# Designing a nanobody against a YpoC-like protein

The target is the YpoC-like domain-containing protein of Heyndrickxia ginsengihumi.

Target sequence: MEVMIPQSLQHPLFFSSSTIAVNFESKSLSARGYFPYEIQYEHHLSKETPWVKEHEEAYLSQYITYWQQLYHVLYQRFQKREKNVQHELIEGIAIFLSLLFWSNHKRVVLQDLSTEIAALETVPVNIEERLHYILQRPTSFSSFMQLTELIQEQQKHRARKLTIEKIKDQ

Starting nanobody, numbered sequentially along the chain: QVQLVESGGGLVQPGGRLRLSCAASGFTTEVEFNQWYRQSPGTERELVAAITSSGSRTDYGDSVKGRFTISRDNAKTTVYLEMNSLKPEDTATYYCSAFQMMEVYWGRGTQVTVSS

Predicted structure:
């Protein structure tokens, strides 16, 4: 199925064209268009809204499970000095961006990313410099390790917020 | 209980050398990656070096490449940083880290001061 990438999601790391072929039922995040929920929502192909607070936990849980699989593949490839790491690392970056925005109850926006991240309330320390490093070096071992740290930090922020919400609801 | 303990820091003259150690304990499975970071007061932390479990892959920050060497012992319980040709700008607190099953653990750091 061919879809136009919304202006808000156009970014050269993820898309080389403004229209791509996607399979929304694929297990591969790249084959689903990297940001399948935003794409489907913009095209009225789905009513799923992972960025809505009541919905996000189920979708993020699936993404973290997929990240665990990518992490294992990336670890093995880096240890064996294999160069074929870009595909999986870019999928991991897409997972992190979805985690980052959805945990702040917003859709992913890549257009003017620095401005969008500056507006987010809950982010990892020094997020702009750390993410910039990763986006400039999407094949580096250092980028993989920093991405792992960023995902862990944002997950800890989510866990702390959930615990605080439960205490207040007693 | 997981612990990372850095040692080997101290005061050294410019052009000198030091060897930092990071002793790991309490890990129940193999550590996948180790890193050295450094941080000076008023700055962000900087990647110094990284190594895989097998030692097959290492990476270095541009500012230390060719001067510093990361390694580990055969038992994979200690990670080293050999620091040669030290400069005043290498003055920082040096931290080691370990990755295990997507978790990142940090040591408390050791101070390195390079001063004439």
């Amino acid at each position: 199925m061919e879809v136009m990438i919304p202006q808000s999601l156009q970014h050269p790391l993820f898309f080389s064209s403004s229209t791509i072929a996607v399979n929304f039922e694929s297990k591969s995040l790249s084959a689903r268009g990297y940001f399948p929920y935003e794409i489907q929502y913009e095209h009225h192909l789905s009513k799923e809204t992972p960025w809505v607070k009541e919905h996000e936990e189920a979708y993020l849980s699936q993404y973290i499970t997929y990240w665990q699989q990518l992490y294992h593949v990336l670890y093995q490839r880096f240890q064996k000095r294999e160069k074929n790491v870009q595909h999986e690392l870019i999928e991991g970056i897409a997972i992190f961006l979805s985690l980052l925005f959805w945990s702040n109850h917003k859709r992913v926006v890549l257009q003017d990313l620095s401005t969008e991240i500056a507006a987010l309330e809950t982010v990892p320390v020094n997020i702009e410099e750390r993410l910039h490093y990763i986006l400039q070096r999407p094949t580096s071992f250092s980028s993989f390790m920093q991405l792992t740290e960023l995902i862990q930090e944002q997950q800890k922020h989510r866990a702390r917020k959930l615990t605080i919400e439960k205490i207040k609801d007693q | 209980q997981v612990q990372l303990v850095e040692s080997g820091g101290g005061l050294v003259q410019p052009g000198g050398r030091l060897r930092l150690s990071c002793a790991a304990s309490g890990f129940t499975t193999e550590v996948e990656f180790n890193q050295w970071y450094r941080q000076s007061p008023g700055t962000e932390r900087e990647l110094v070096a990284a190594i895989t479990s097998s030692g097959s892959r290492t990476d270095y920050g541009d500012s230390v490449k060719g001067r510093f060497t990361i390694s580990r012992d055969n038992a994979k319980t200690t990670v080293y940083l050999e620091m040669n040709s030290l400069k005043p700008e290498d003055t920082a607190t040096y931290y080691c880290s370990a990755f295990q099953m997507m978790e990142v653990y940090w040591g408390r750091g050791t101070q390195v001061t390079v001063s004439s």

Every structure and binding effect described here is predicted by computation, not measured.

## CDR2 and CDR3 along the target's helices

Step 1. What does D59N, in the binder's CDR2, do to the starting design?

Prediction: It ranks lower, and the starting design remains the running best. Asp59 only grazes the target's Phe141 and Ser142, yet the amide version cannot be placed reliably. The negative charge may matter, though these faint contacts do not show why.

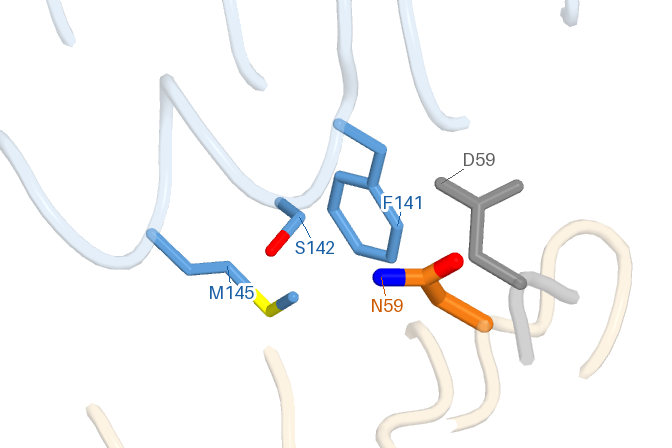
D59N near the target's Phe141, Ser142 and Met145, with the old side chain gray, the new one orange and target residues blue. In every panel, a dashed line is a polar contact in that particular model; a bond that most other predictions lack is treated as absent in the text.

Step 2. How does the binder fare with S54G in CDR2 and F99Q in CDR3?

Prediction: The pair ranks lower, with an uncertain pose, and is dropped. Ser54 rested against the target's Gln79, and Phe99 against its Met145, Thr148 and Glu149. Polar glutamine may suit that partly greasy patch poorly, but neither mutation is tested alone.

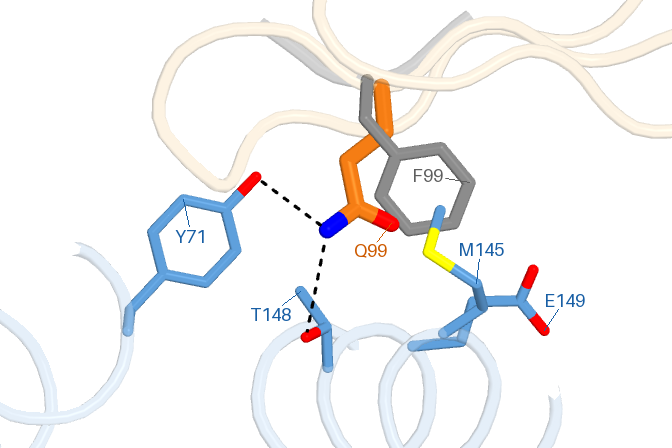
F99Q with the target's Tyr71, Met145, Thr148 and Glu149.

Step 3. What about two tyrosines, T52Y in CDR2 and V104Y in CDR3?

Prediction: The ranking is about level, so neither is kept. Tyr52 retains threonine's contacts with the target's Gln79 and Phe141 and reaches its Tyr75, hydrogen bonding to the backbone. Tyr104, like valine, lies against the target's Glu149 and Gln152. Binder Ser56 loses its hydrogen bond to the Gln79 backbone, so gains and losses may cancel.

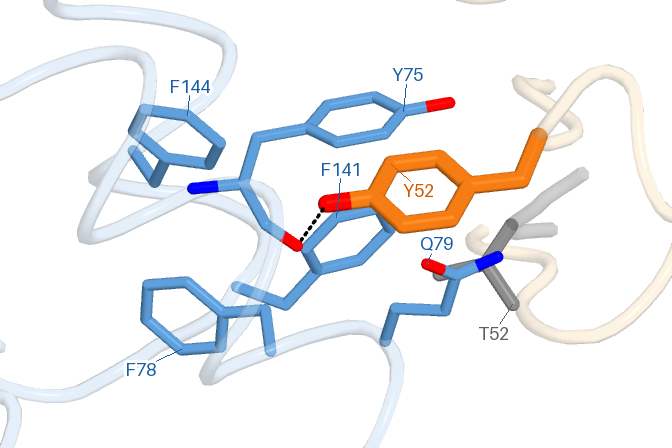
T52Y among the target's Tyr75, Phe78, Gln79, Phe141 and Phe144.

Step 4. What happens with S54R in CDR2 and E103H in CDR3?

Prediction: This design ranks higher and becomes the running best, carrying both mutations forward. Arg54 leans on the target's Gln79, as serine did. His103 gives up glutamate's hydrogen bond to the target's Gln152, which now bonds to the backbone of binder Val104. Removing a negative charge near the target's acidic Glu149 could help, but the credit cannot be divided.

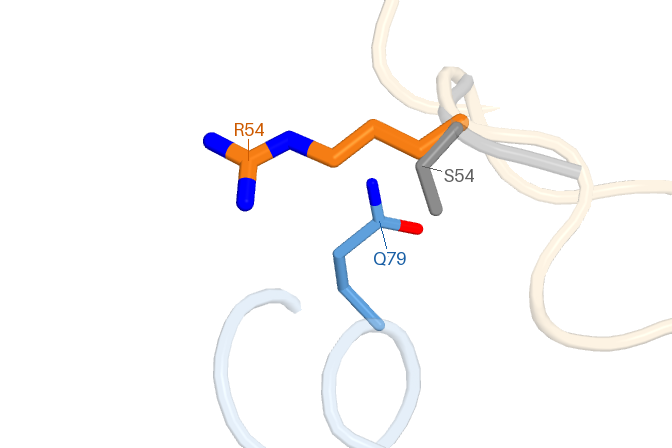
S54R beside the target's Gln79.

Step 5. How do A50W and R54T, both in CDR2, compare?

Prediction: They rank far lower, with no dependable pose, and are discarded. Ala50 sat against the target's Met145, and Arg54 against its Gln79. Tryptophan may be too bulky where a methyl group already reaches the target, although threonine could share the blame.

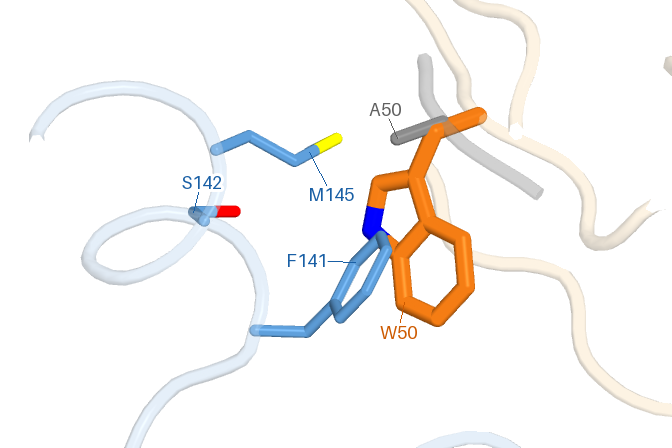
A50W with the target's Phe141, Ser142 and Met145.

Step 6. What follows from F99I and M102A in CDR3?

Prediction: The ranking hardly moves, and the running best stands. Ile99 keeps phenylalanine's contacts with the target's Met145 and Thr148, trading Glu149 for Tyr71. Ala102 still meets Tyr71 but loses methionine's contact with the target's Gln68. Position 99 apparently does not require a ring.

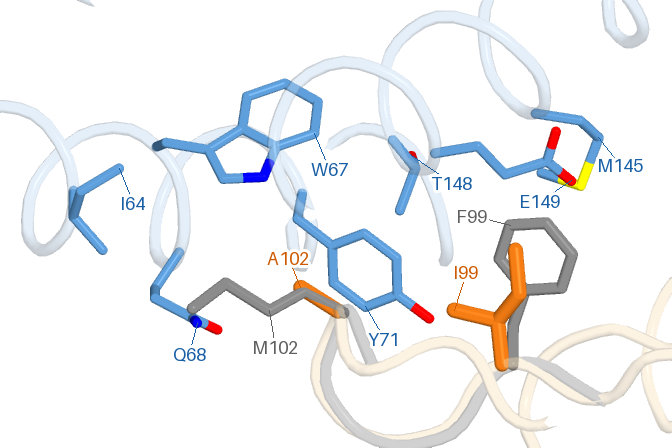
M102A and F99I with the target's Trp67, Gln68, Tyr71, Met145, Thr148 and Glu149.

Step 7. What if CDR2 takes T52Y together with D59G?

Prediction: The variant ranks far lower, lacks a trustworthy pose and is set aside. Thr52 hydrogen bonded to the target's Gln79 and touched its Phe141, which Asp59 also contacts in the running best. Tyr52 was tolerated in step 3, so suspicion falls on losing Asp59, though the background differs.

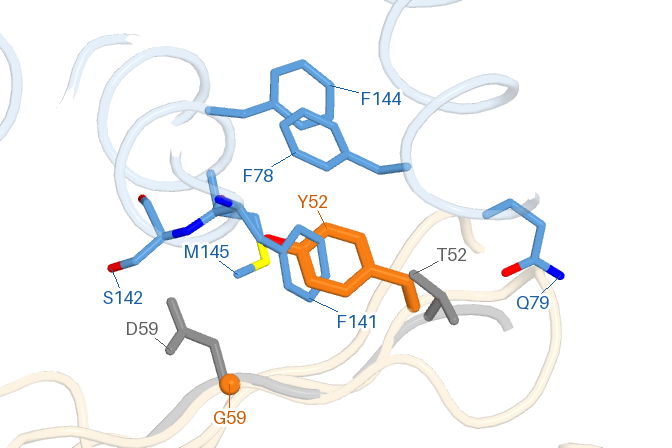
T52Y and D59G laid onto the earlier design's pose, near the target's Phe78, Gln79, Phe141 and Ser142.

Step 8. Where do D59V in CDR2 and M102W in CDR3 leave the design?

Prediction: It ranks far lower, without a settled pose, and neither mutation stays. Asp59 lay against the target's Phe141, and Met102 against its Gln68 and Tyr71. Tryptophan may crowd that helix, but asparagine, glycine and valine at 59 all appear in lower-ranking designs, suggesting a preference for aspartate.

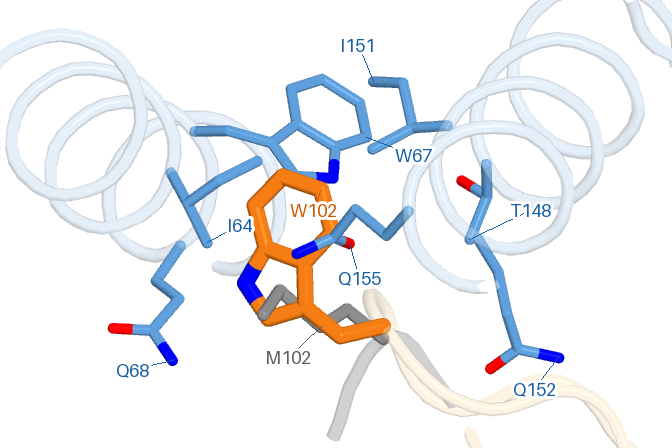
M102W laid onto the earlier design's pose, near the target's Ile64, Trp67, Gln68, Thr148 and Gln152.

Step 9. What is the effect of R54G in CDR2 with F99M in CDR3?

Prediction: The two designs rank about equally, so the running best is retained. Gly54 replaces arginine's contact with the target's Gln79 with a backbone hydrogen bond. Met99 holds the target's Met145 and Thr148 but releases Glu149. Since glycine is tolerated here, Gln99 looks the likelier problem in step 2.

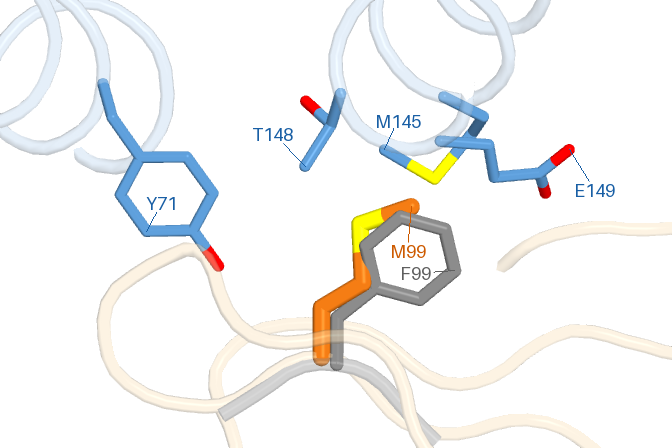
F99M with the target's Tyr71, Met145, Thr148 and Glu149.

Step 10. How does CDR2 respond to T52K and R54P?

Prediction: The result ranks far lower, cannot be docked convincingly and is dropped. Both original residues contacted the target's Gln79, with Thr52 also touching its Phe141. Lysine would bring charge toward an aromatic surface, while proline restricts the backbone; either could disrupt the loop's fit.

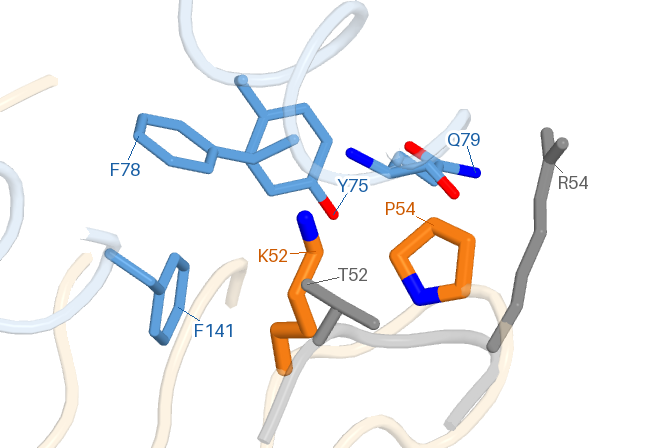
T52K and R54P with the target's Tyr75, Phe78, Gln79 and Phe141.

## CDR1 and the target's tyrosines

Step 11. What does reversing a charge in CDR1 with E32K do?

Prediction: Alone, it ranks far lower and leaves the pose in doubt, so glutamate stays. Glu32 hydrogen bonded to the target's Tyr71 and nestled against Tyr71 and Tyr75. A carboxylate can accept a hydrogen bond from a tyrosine hydroxyl and lysine's charged tip cannot, which plausibly explains the drop.

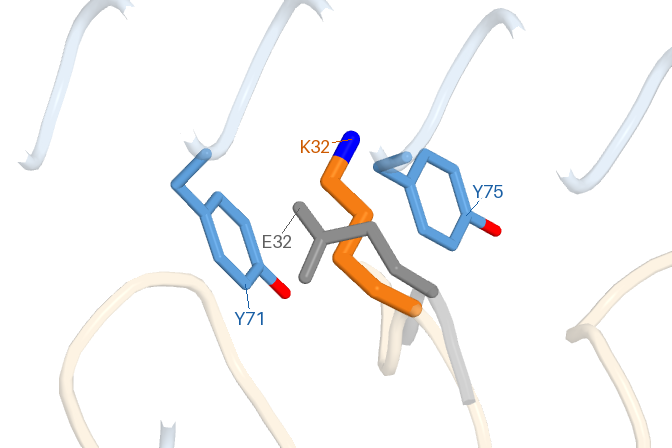
E32K beside the target's Tyr71 and Tyr75.

## CDR3 and the surrounding contacts

Step 12. How does the smaller, polar side chain of V104S fare in CDR3?

Prediction: It ranks far lower and is not kept. Val104 fitted against the target's Glu149 and Gln152, with a backbone hydrogen bond to the latter. Serine only brushes them and loses that bond, despite a salt bridge appearing between binder Asp62 and target Arg137. As tyrosine was tolerated in step 3, the position probably needs some nonpolar bulk.

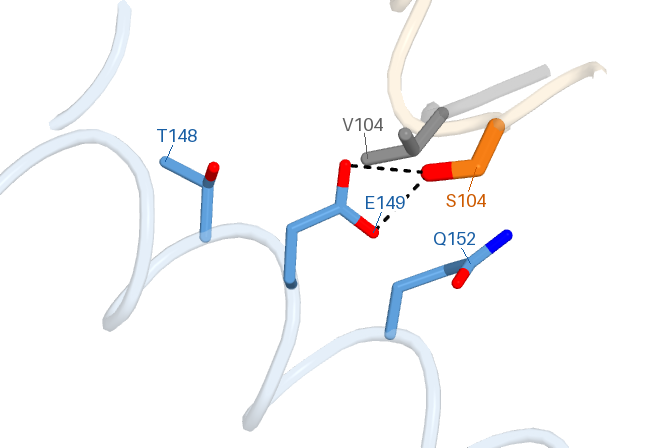
V104S with the target's Thr148, Glu149 and Gln152.

Step 13. What comes of R57Y in CDR2 and M101N in CDR3?

Prediction: The pair ranks higher, and both enter the running best. Tyr57 keeps arginine's contacts with the target's Phe78 and Phe141 and adds its Arg81, where a neutral ring avoids charge repulsion. Met101 only skimmed the target's Tyr71, whereas Asn101 hydrogen bonds to its Gln68 and His72. Either change, or both, could account for the gain.

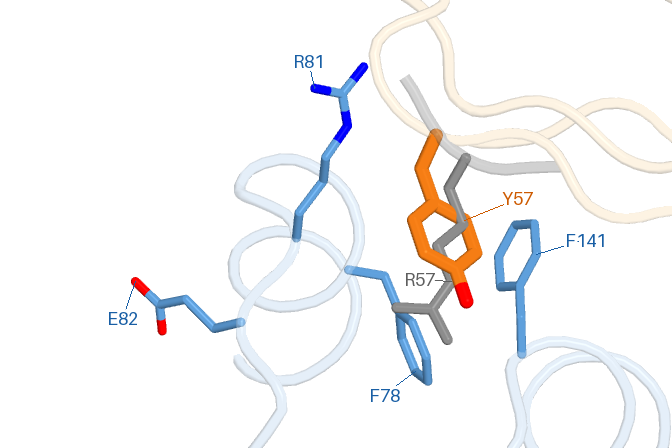
R57Y with the target's Phe78, Arg81, Glu82 and Phe141.

Step 14. Does Q100Y, in CDR3, change the ranking?

Prediction: It ranks lower, so glutamine remains. Both side chains make only glancing contact with the target's Tyr71. However, neighboring binder residue Asn101 loses both hydrogen bonds, even as His103 gains one to the target's Gln152. The cost seems indirect, perhaps through a shift in the loop.

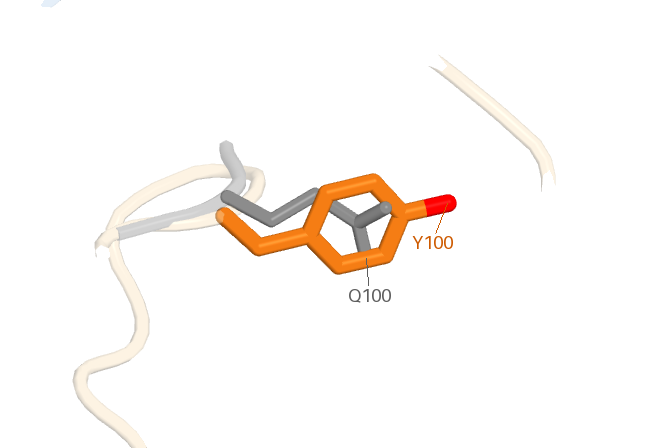
Close-up of Q100Y, with no target residue near enough to be drawn.

Step 15. What about Q35M in CDR1 with N101W in CDR3?

Prediction: This combination ranks far lower and is discarded. Met35 touches the target's Met145, just as glutamine did. Trp101 finds no lasting partner and forfeits asparagine's hydrogen bonds to the target's Gln68 and His72. That loss echoes step 14 and is the likelier cause, though it is not isolated.

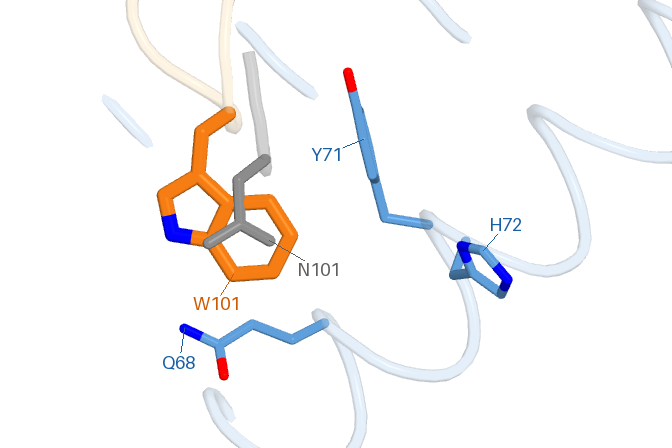
N101W with the target's Gln68, Tyr71 and His72.

Step 16. What does F99M do on its own in CDR3?

Prediction: It ranks higher and joins the running best. Met99 keeps phenylalanine's contacts with the target's Met145 and Thr148, gives up Glu149, and reaches Tyr71, Phe141 and Phe144. A flexible nonpolar chain seems to fit this aromatic cluster better than a rigid ring. The level result in step 9 may reflect the accompanying Gly54 or the absence of Tyr57 and Asn101.

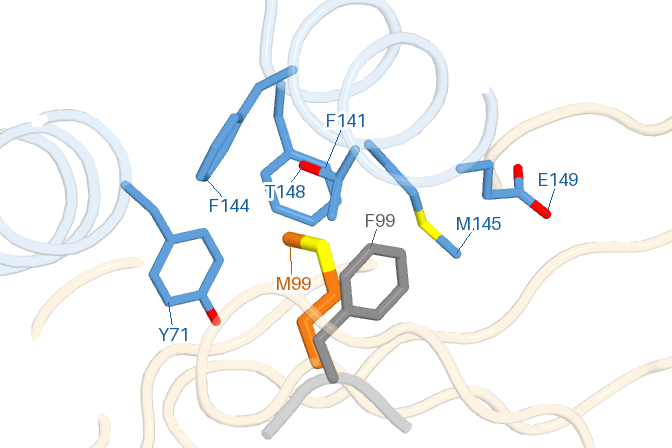
F99M among the target's Tyr71, Phe141, Phe144, Met145, Thr148 and Glu149.

## The whole interface

The best design overall carries S54R, R57Y, F99M, M101N and E103H. It ranks far higher than the start, and its interface is predicted with confidence.

Final sequence: QVQLVESGGGLVQPGGRLRLSCAASGFTTEVEFNQWYRQSPGTERELVAAITSRGSYTDYGDSVKGRFTISRDNAKTTVYLEMNSLKPEDTATYYCSAMQNMHVYWGRGTQVTVSS

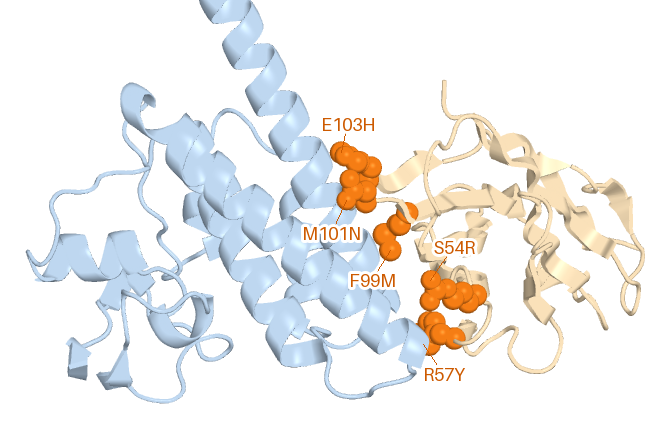
The final complex, with the target pale blue, the binder pale orange and side chains that differ from the start as orange spheres.

The predictions favor nonpolar coverage of the target's Tyr71, Tyr75, Phe78, Phe141, Phe144 and Met145, chiefly by binder Phe33 and a flexible Met99. Binder Tyr57 adds a ring against Phe78, while Val104 supplies nonpolar bulk beside the target's Thr148 and Glu149 and a backbone hydrogen bond to its Gln152.

Around this core, they favor hydrogen-bonding partners: binder Glu32 for target Tyr71, Asn101 for Gln68 and His72, and Ser56 for the backbone at Gln79 and Arg81. Binder Asp59 and Gln100 also appear worth keeping despite their sparse contacts. Arg54 and His103 are supported only as a pair.

The clearest things to avoid in the binder are lysine at 32, serine at 104, asparagine at 59 and tyrosine at 100. Evidence from paired mutations also argues, less firmly, against tryptophan at 50, 101 or 102, glutamine at 99, and lysine at 52 combined with proline at 54.